# Fitting a minibinder to a strand edge and its flanking helices

An exposed β-strand edge poses a double chemical problem: a partner must align its backbone for hydrogen bonding while fitting its side chains to the greasy and polar surfaces nearby. Here the target is a bacterial 3-hydroxybutyryl-CoA dehydrogenase, and the partner is a 79-residue minibinder. All structures and binding outcomes are computed; none is measured.

Target sequence: MPLVEVVRGEQTSDETFETAHRLVKEFNKTAISVEDAPLFAVNRILVPMINEAVFVLGEGIASAEDIDEGMKLGASHPIGPLALADLIGLDTTLLVIETLYTETNDSKYRPAPLLKKYVRAGRLKRKTGEGFYSYK

Starting binder: DNSFFHSYIVIFETEKAAIDFLKRKGFTPEAKDDEIYAVNKKGVRLLAKKVEGIWVLIVSPKEGGYKDPGEIMYARAAL

The two are predicted to dock like this:
């Protein structure tokens, strides 16, 4: 993976932070500057996007296959959000969004009901043979 | 493999700043030489190393010994 999120810790000078960026570049990777905040930058966007895909599914707007194909072709994503949730694990995905919800106290990060339903039903991940998709 | 997930690093100027950050995030750090090993009560393990005068807390697919994407995501969520 060519991306590194470079997160500024507490009491880190601009000079030290810039040195970290140069080191990442020397290792042939791309650095982005990020502050210390819940899920940083990429996951802070990615996990709520997955959660939103579960809302779309649970509302009957489209099938899991069509949601994922739509994101792959429509947004050039390398993997669809529901397949990604199955790869991460639905129990882990739920834990992560719940953490974000708790830390921000903002209802826009509430877990999708269908995600909670699947976790309670034991439909957890690709490795257990069943999540939003079946795996055999 | 874990190539789908990117790395992130948290940068500190001093060992003390890295240790204080880890404690605040609920980890128990143990410093030895130029490394800090940290674990939280849920068993998430993190590593910080001193690299060219800078303390670098590394969350990467290979450095944490993670076996699957769920473990990587769980470790990231702990920060």
């Amino acid at each position: 993976m060519p991306l590194v999120e470079v997160v500024r810790g507490e009491q880190t000078s601009d000079e030290t932070f810039e040195t970290a960026h140069r080191l990442v570049k020397e290792f042939n990777k791309t650095a982005i500057s990020v502050e210390d905040a819940p899920l940083f930058a990429v996951n802070r966007i990615l996990v709520p996007m997955i959660n939103e895909a579960v809302f779309v599914l649970g509302e009957g707007i489209a099938s899991a296959e069509d949601i994922d194909e739509g994101m792959k072709l429509g947004a050039s994503h390398p993997i669809g959000p529901l397949a990604l949730a199955d790869l991460i694990g639905l129990d882990t995905t739920l834990l992560v969004i719940e953490t974000l919800y708790t830390e921000t106290n903002d209802s826009k990060y509430r877990p999708a009901p269908l995600l909670k339903k699947y976790v309670r039903a034991g439909r957890l991940k690709r490795k257990t043979g069943e999540g939003f998709y079946s795996y055999k | 493999d874990n190539s789908f997930f990117h790395s992130y690093i948290v940068i500190f100027e001093t060992e003390k700043a890295a240790i204080d950050f880890l404690k605040r995030k609920g980890f128990t750090p143990e410093a030895k030489d130029d490394e800090i090993y940290a674990v939280n009560k849920k068993g998430v393990r993190l590593l910080a190393k001193k690299v060219e005068g800078i303390w670098v807390l590394i969350v990467s697919p290979k450095e944490g010994g993670y076996k699957d994407p769920g473990e990587i995501m769980y470790a990231r969520a702990a920060l």

Each trial mutates the parent, the best binder so far, which stays in place unless a replacement is stated. Residues are the binder's unless labelled as the target's.

## Trial 1: H to I at position 6

Loop residue H6 touches target M1, L3 and V42 and hydrogen-bonds to target E5. Is isoleucine's effect on affinity positive, negative, or null?

Prediction: Null. I6 retains only target L3 and V42, suggesting that the hydrogen bond is dispensable.

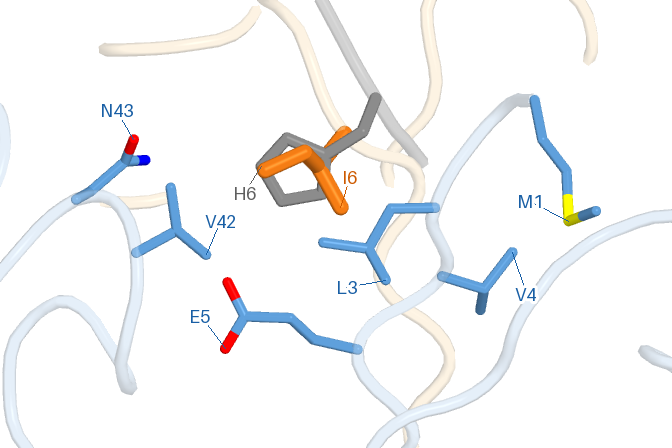
H to I at position 6 near target L3, E5 and V42, with the old side chain gray, the new orange and the target blue. Each close-up shows one of several predicted models, with close polar atoms joined by dashes; the discussion ignores those that don't recur across predictions.

## Trial 2: I to Q at position 54, A to K at position 77

Strand residue I54 rests against target T16 and T19, and helical A77 against target V96. Better binder, worse binder, or equivalent?

Prediction: Far worse binder. No reliable pose emerges. Either polar replacement may be costly to bury.

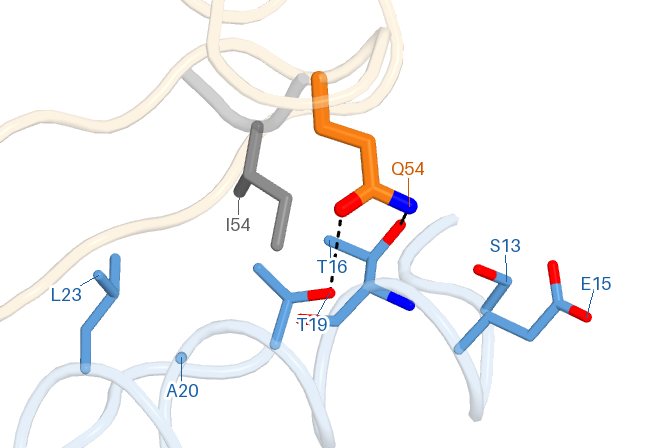
I to Q at position 54, near target T16 and T19.

## Trial 3: Y to Q at position 8

Y8, on the first strand, contacts target E5 and F40. With glutamine, does the binder attach better?

Prediction: Yes, it attaches better, and becomes the parent. Q8 keeps both contacts and adds a hydrogen bond to target E5, the likely source of the gain.

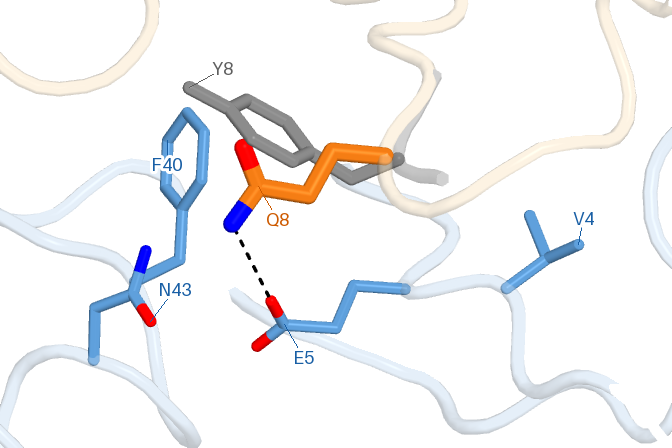
Y to Q at position 8, near target E5 and F40.

## Trial 4: F to Y at position 4, V to L at position 10

In this parent, loop residue F4 has no consistent partner; strand residue V10 touches target V7. Does the variant weaken or strengthen association?

Prediction: Weakens it. Y4 reaches target L46, I79 and L84, and L10 adds target F40. However, K25 loses its salt bridge to target D36 and M73 leaves target T92, possibly outweighing those gains.

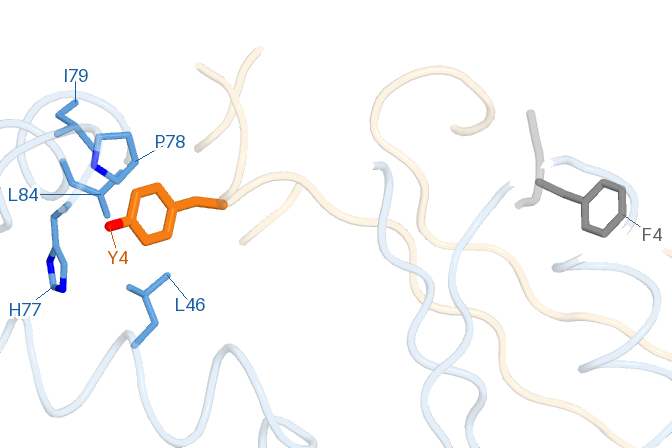
F to Y at position 4, near target I79 and L84, with the old binder overlaid on the new pose.

## Trial 5: F to V at position 12

F12 ends the first strand, lying against target G9. Is valine's effect on affinity positive, negative, or null?

Prediction: Negative. V12 only grazes target T12 and is probably too short to cover the glycine.

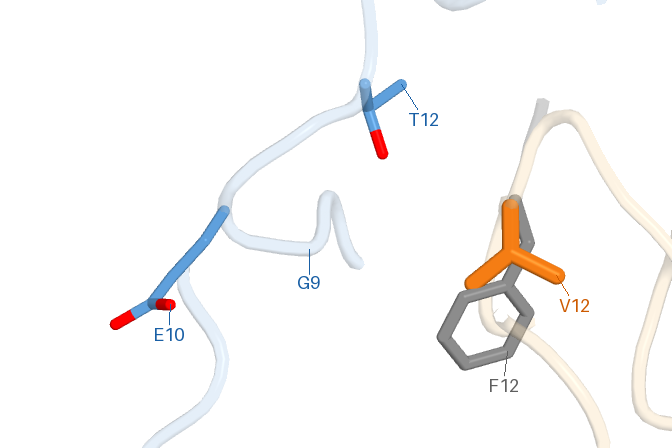
F to V at position 12, near target G9 and T12.

## Trial 6: I to F at position 9, D to F at position 68

Strand residue I9 contacts target V4 and V6, its backbone pairing with target E5 and V7. Loop residue D68 lacks a stable contact here. Better binder, worse, or equivalent?

Prediction: Worse binder. F9 keeps the pairing but trades target V6 for target V24, while F68 meets target K127. The ring at position 9 may fit poorly, though either mutation could be responsible.

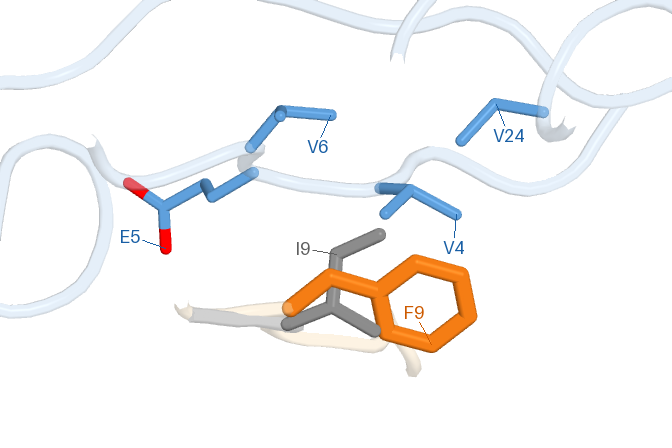
I to F at position 9, near target V4, V6 and V24.

## Trial 7: F to L at position 5, E to T at position 13

Both sit in loops: F5 has no regular partner here, while E13 hydrogen-bonds to target S13 and T16. Does the variant attach better?

Prediction: No, about as before. L5 remains unengaged and T13 preserves the hydrogen bonds, suggesting that they need no charge.

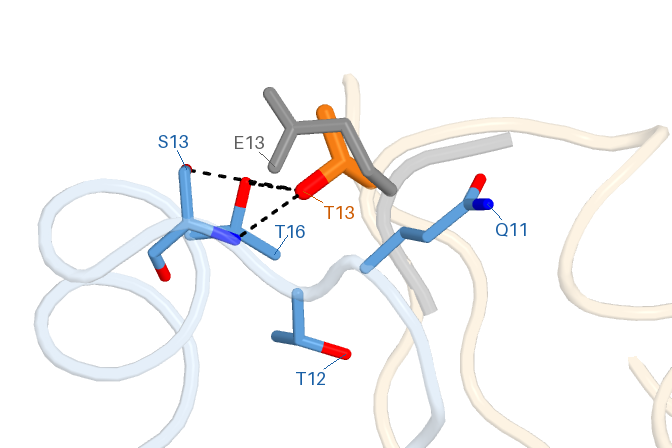
E to T at position 13, near target S13 and T16.

## Trial 8: F to M at position 12, F to Y at position 21

F12 covers target G9, and helical F21 touches target D36. Do these mutations weaken or strengthen association?

Prediction: They do neither. M12 makes only glancing contacts, while Y21 adds a hydrogen bond to target D36. A loss and a gain may cancel.

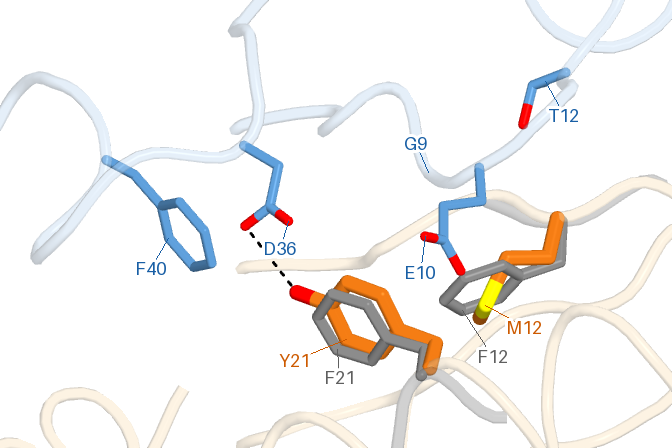
F to M at position 12 and F to Y at position 21, near target G9 and D36.

## Trial 9: F to T at position 4, I to M at position 11

F4 lacks a settled contact. Strand residue I11 nestles among target V6, T12 and A20, its backbone bonding to target V7, G9 and T12. Is the effect on affinity positive, negative, or null?

Prediction: Strongly negative. The binder cannot be placed with confidence. Losing a β-branched strand residue may matter, but neither mutation is isolated.

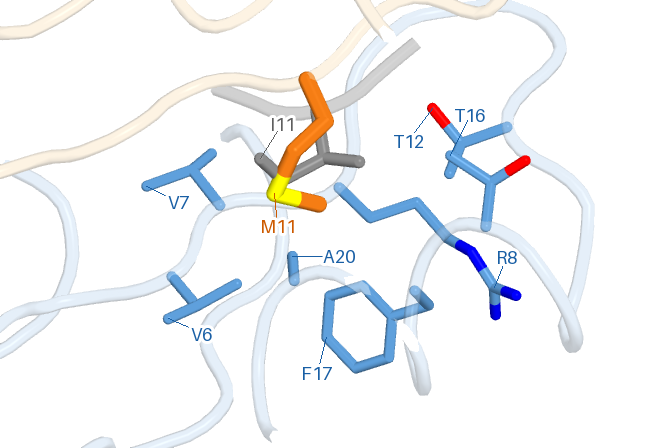
I to M at position 11, near target V6, T12 and A20.

## Trial 10: F to Y at position 4, I to Y at position 11

Again F4 is unengaged, and I11 meets target V6, T12 and A20. Better binder, worse, or equivalent?

Prediction: Worse binder. Y4 touches target I79 and L87. Y11 spreads across more of the target but loses the backbone hydrogen bond to target T12, perhaps through crowding.

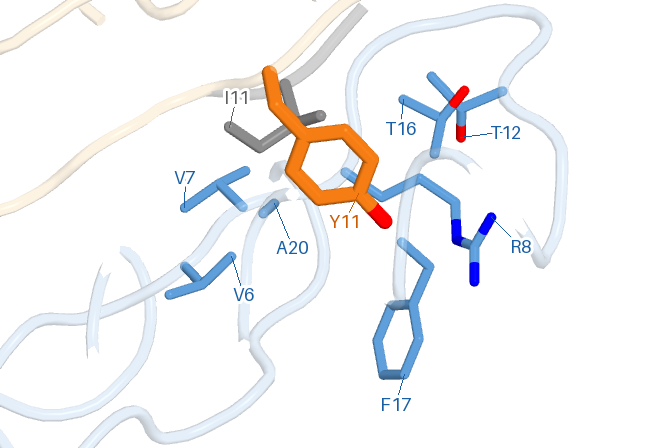
I to Y at position 11, near target T12, F17 and A20.

## Trial 11: H to Y at position 6, L to H at position 79

H6 has no persistent contact in this parent; terminal L79 leans on target F40. Does the variant attach better?

Prediction: No, it attaches less well. Y6 meets target L3 and V42, but H79 disengages. The pose shifts, and the second helix loses contact with target L87, I88 and T92, plausibly explaining the decline.

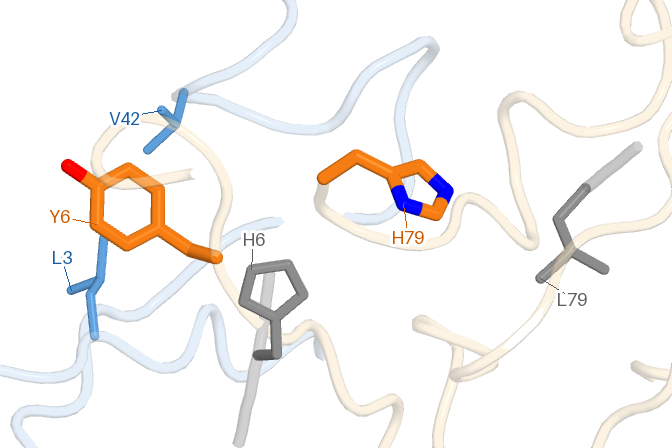
H to Y at position 6 and L to H at position 79, with target L3 and V42 and the old binder overlaid on the new pose.

## Trial 12: V to R at position 10, I to V at position 54

V10 touches target V7, and I54 meets target T16 and A20. Does the variant weaken or strengthen association?

Prediction: Weakens it greatly. R10 gains a salt bridge to target D36, and V54 touches target T16 and T19. But I11 loses its backbone bonds to target V7 and G9, probably the greater cost.

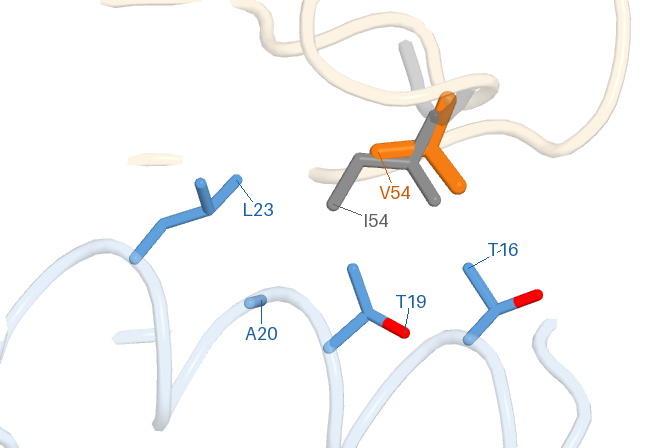
I to V at position 54, near target T16, T19 and A20.

## Trial 13: F to M at position 21

The F21 ring lies against target D36. Is methionine's effect on affinity positive, negative, or null?

Prediction: Negative. M21 scarcely reaches that aspartate, and K25 loses its salt bridge to it. An aromatic ring may support this patch.

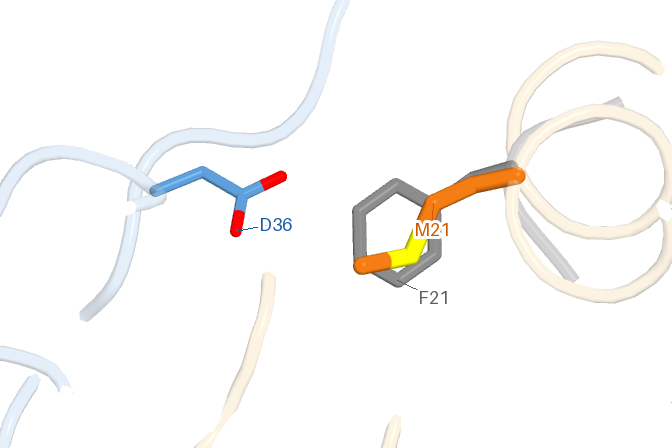
F to M at position 21, near target D36.

## Trial 14: I to V at position 11, V to I at position 51

I11 contacts target V6, T12 and A20; strand residue V51 just brushes target L23. Better binder, worse, or equivalent?

Prediction: Better binder, and both mutations carry forward. V11 fits against target V6, F17 and A20 with its backbone bonds intact, while the longer I51 packs against target L23. Either could improve the fit.

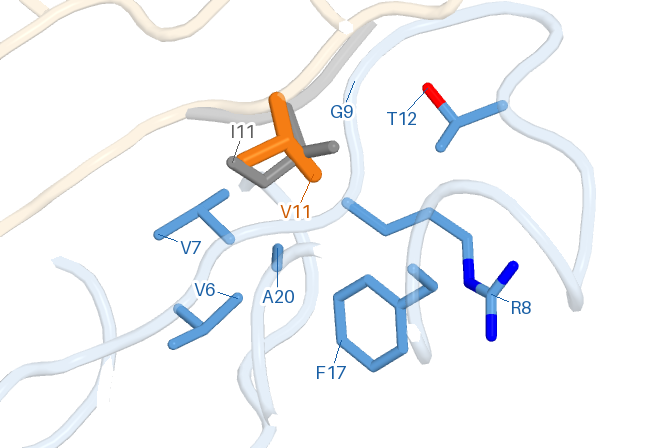
I to V at position 11, near target V6, F17 and A20.

## Trial 15: I to K at position 9, E to F at position 52

I9 contacts target V4 and V6. Loop residue E52 touches target L23 and forms a salt bridge with target R22, close to like-charged target E26. Does the variant attach better?

Prediction: No, it attaches far less well, with no dependable pose. Burying lysine among valines or removing the salt bridge could be responsible.

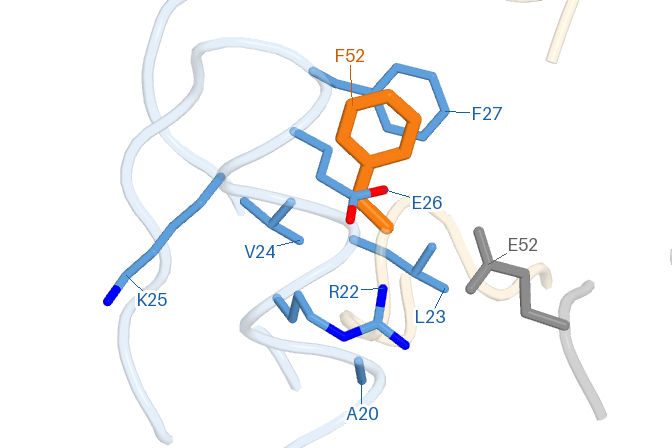
E to F at position 52, near target R22, L23 and E26, with the variant overlaid on the parent's pose.

## Trial 16: Q to L at position 8, V to S at position 10

Q8 hydrogen-bonds to target E5 and touches target F40; V10 meets target V7. Does the variant weaken or strengthen association?

Prediction: Weakens it. L8 adds target V7 but forfeits the hydrogen bond, and S10 hardly reaches that valine. V11 also loses its backbone bond to target G9, suggesting looser pairing.

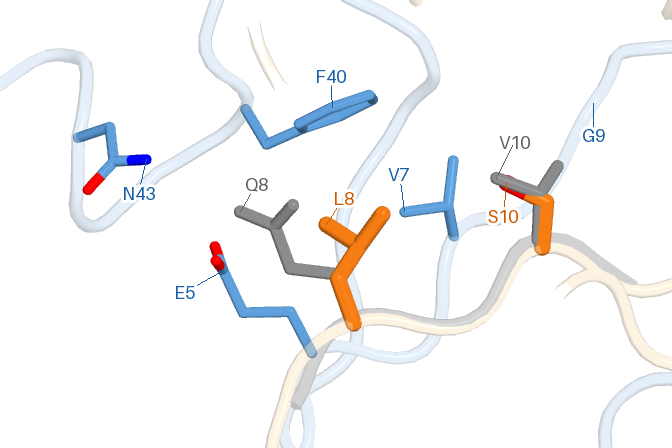
Q to L at position 8 and V to S at position 10, near target E5, V7 and F40.

## Trial 17: I to L at position 9, I to S at position 54

I9 meets target V4 and V6, while I54 spans target T16, T19, A20 and L23. Is the effect on affinity positive, negative, or null?

Prediction: Negative. L9 loses target V6, and S54 merely skims target T16. Reduced nonpolar packing at either site is the likely cause.

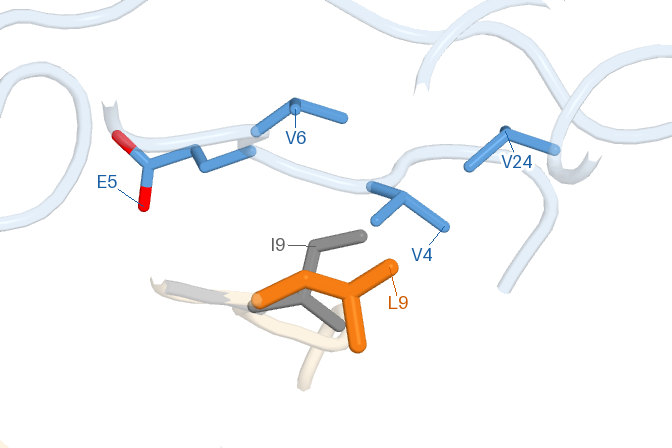
I to L at position 9, near target V4 and V6.

## Trial 18: E to D at position 13, Y to M at position 74

In this parent, E13 hydrogen-bonds only to target S13; helical Y74 touches target L95. Better binder, worse, or equivalent?

Prediction: Better binder, and both mutations are kept. D13 bonds to target S13 and T16, M74 contacts target T92 and L95, and R76 gains a hydrogen bond to target N43. The shorter acid, the flexible methionine or both may fit more closely.

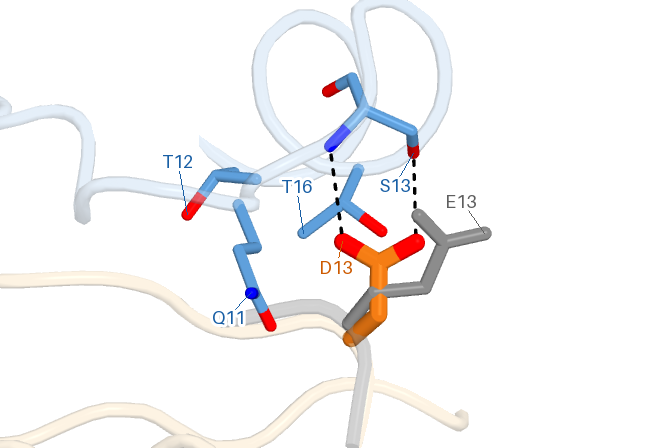
E to D at position 13, near target S13 and T16.

## What this target wants from a binder

The best design comes from trial 18, carries Q8, V11, D13, I51 and M74, and is predicted to bind far better than the start. Its modelled interface is confident, although the I51 contact does not persist there.

Final binder: DNSFFHSQIVVFDTEKAAIDFLKRKGFTPEAKDDEIYAVNKKGVRLLAKKIEGIWVLIVSPKEGGYKDPGEIMMARAAL

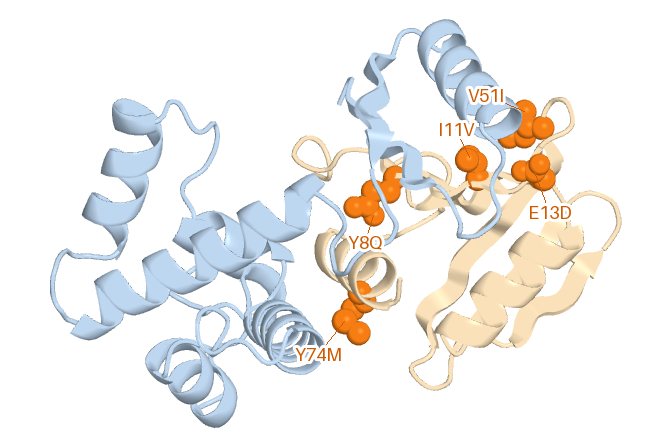
The final complex, with the target pale blue, the binder pale orange and side chains that differ from the start as orange spheres.

The predictions favor a binder strand, positions 7 to 11, paired with the target's edge. They prefer β-branched nonpolar residues at 9, 10 and 11, and glutamine at 8 to bond with target E5. Around that strand, they favor phenylalanine at 12, a hydrogen-bonding residue such as aspartate at 13, an aromatic ring at 21, and nonpolar packing from 54, 73, 74, 77 and 79. Apart from 8, 12 and 21, these preferences rest on paired mutations or contacts alone.

The predictions argue against bulky or charged replacements at 9 to 11, polar ones at 54, 77 or 79, and extra side-chain contacts bought at the expense of backbone hydrogen bonds.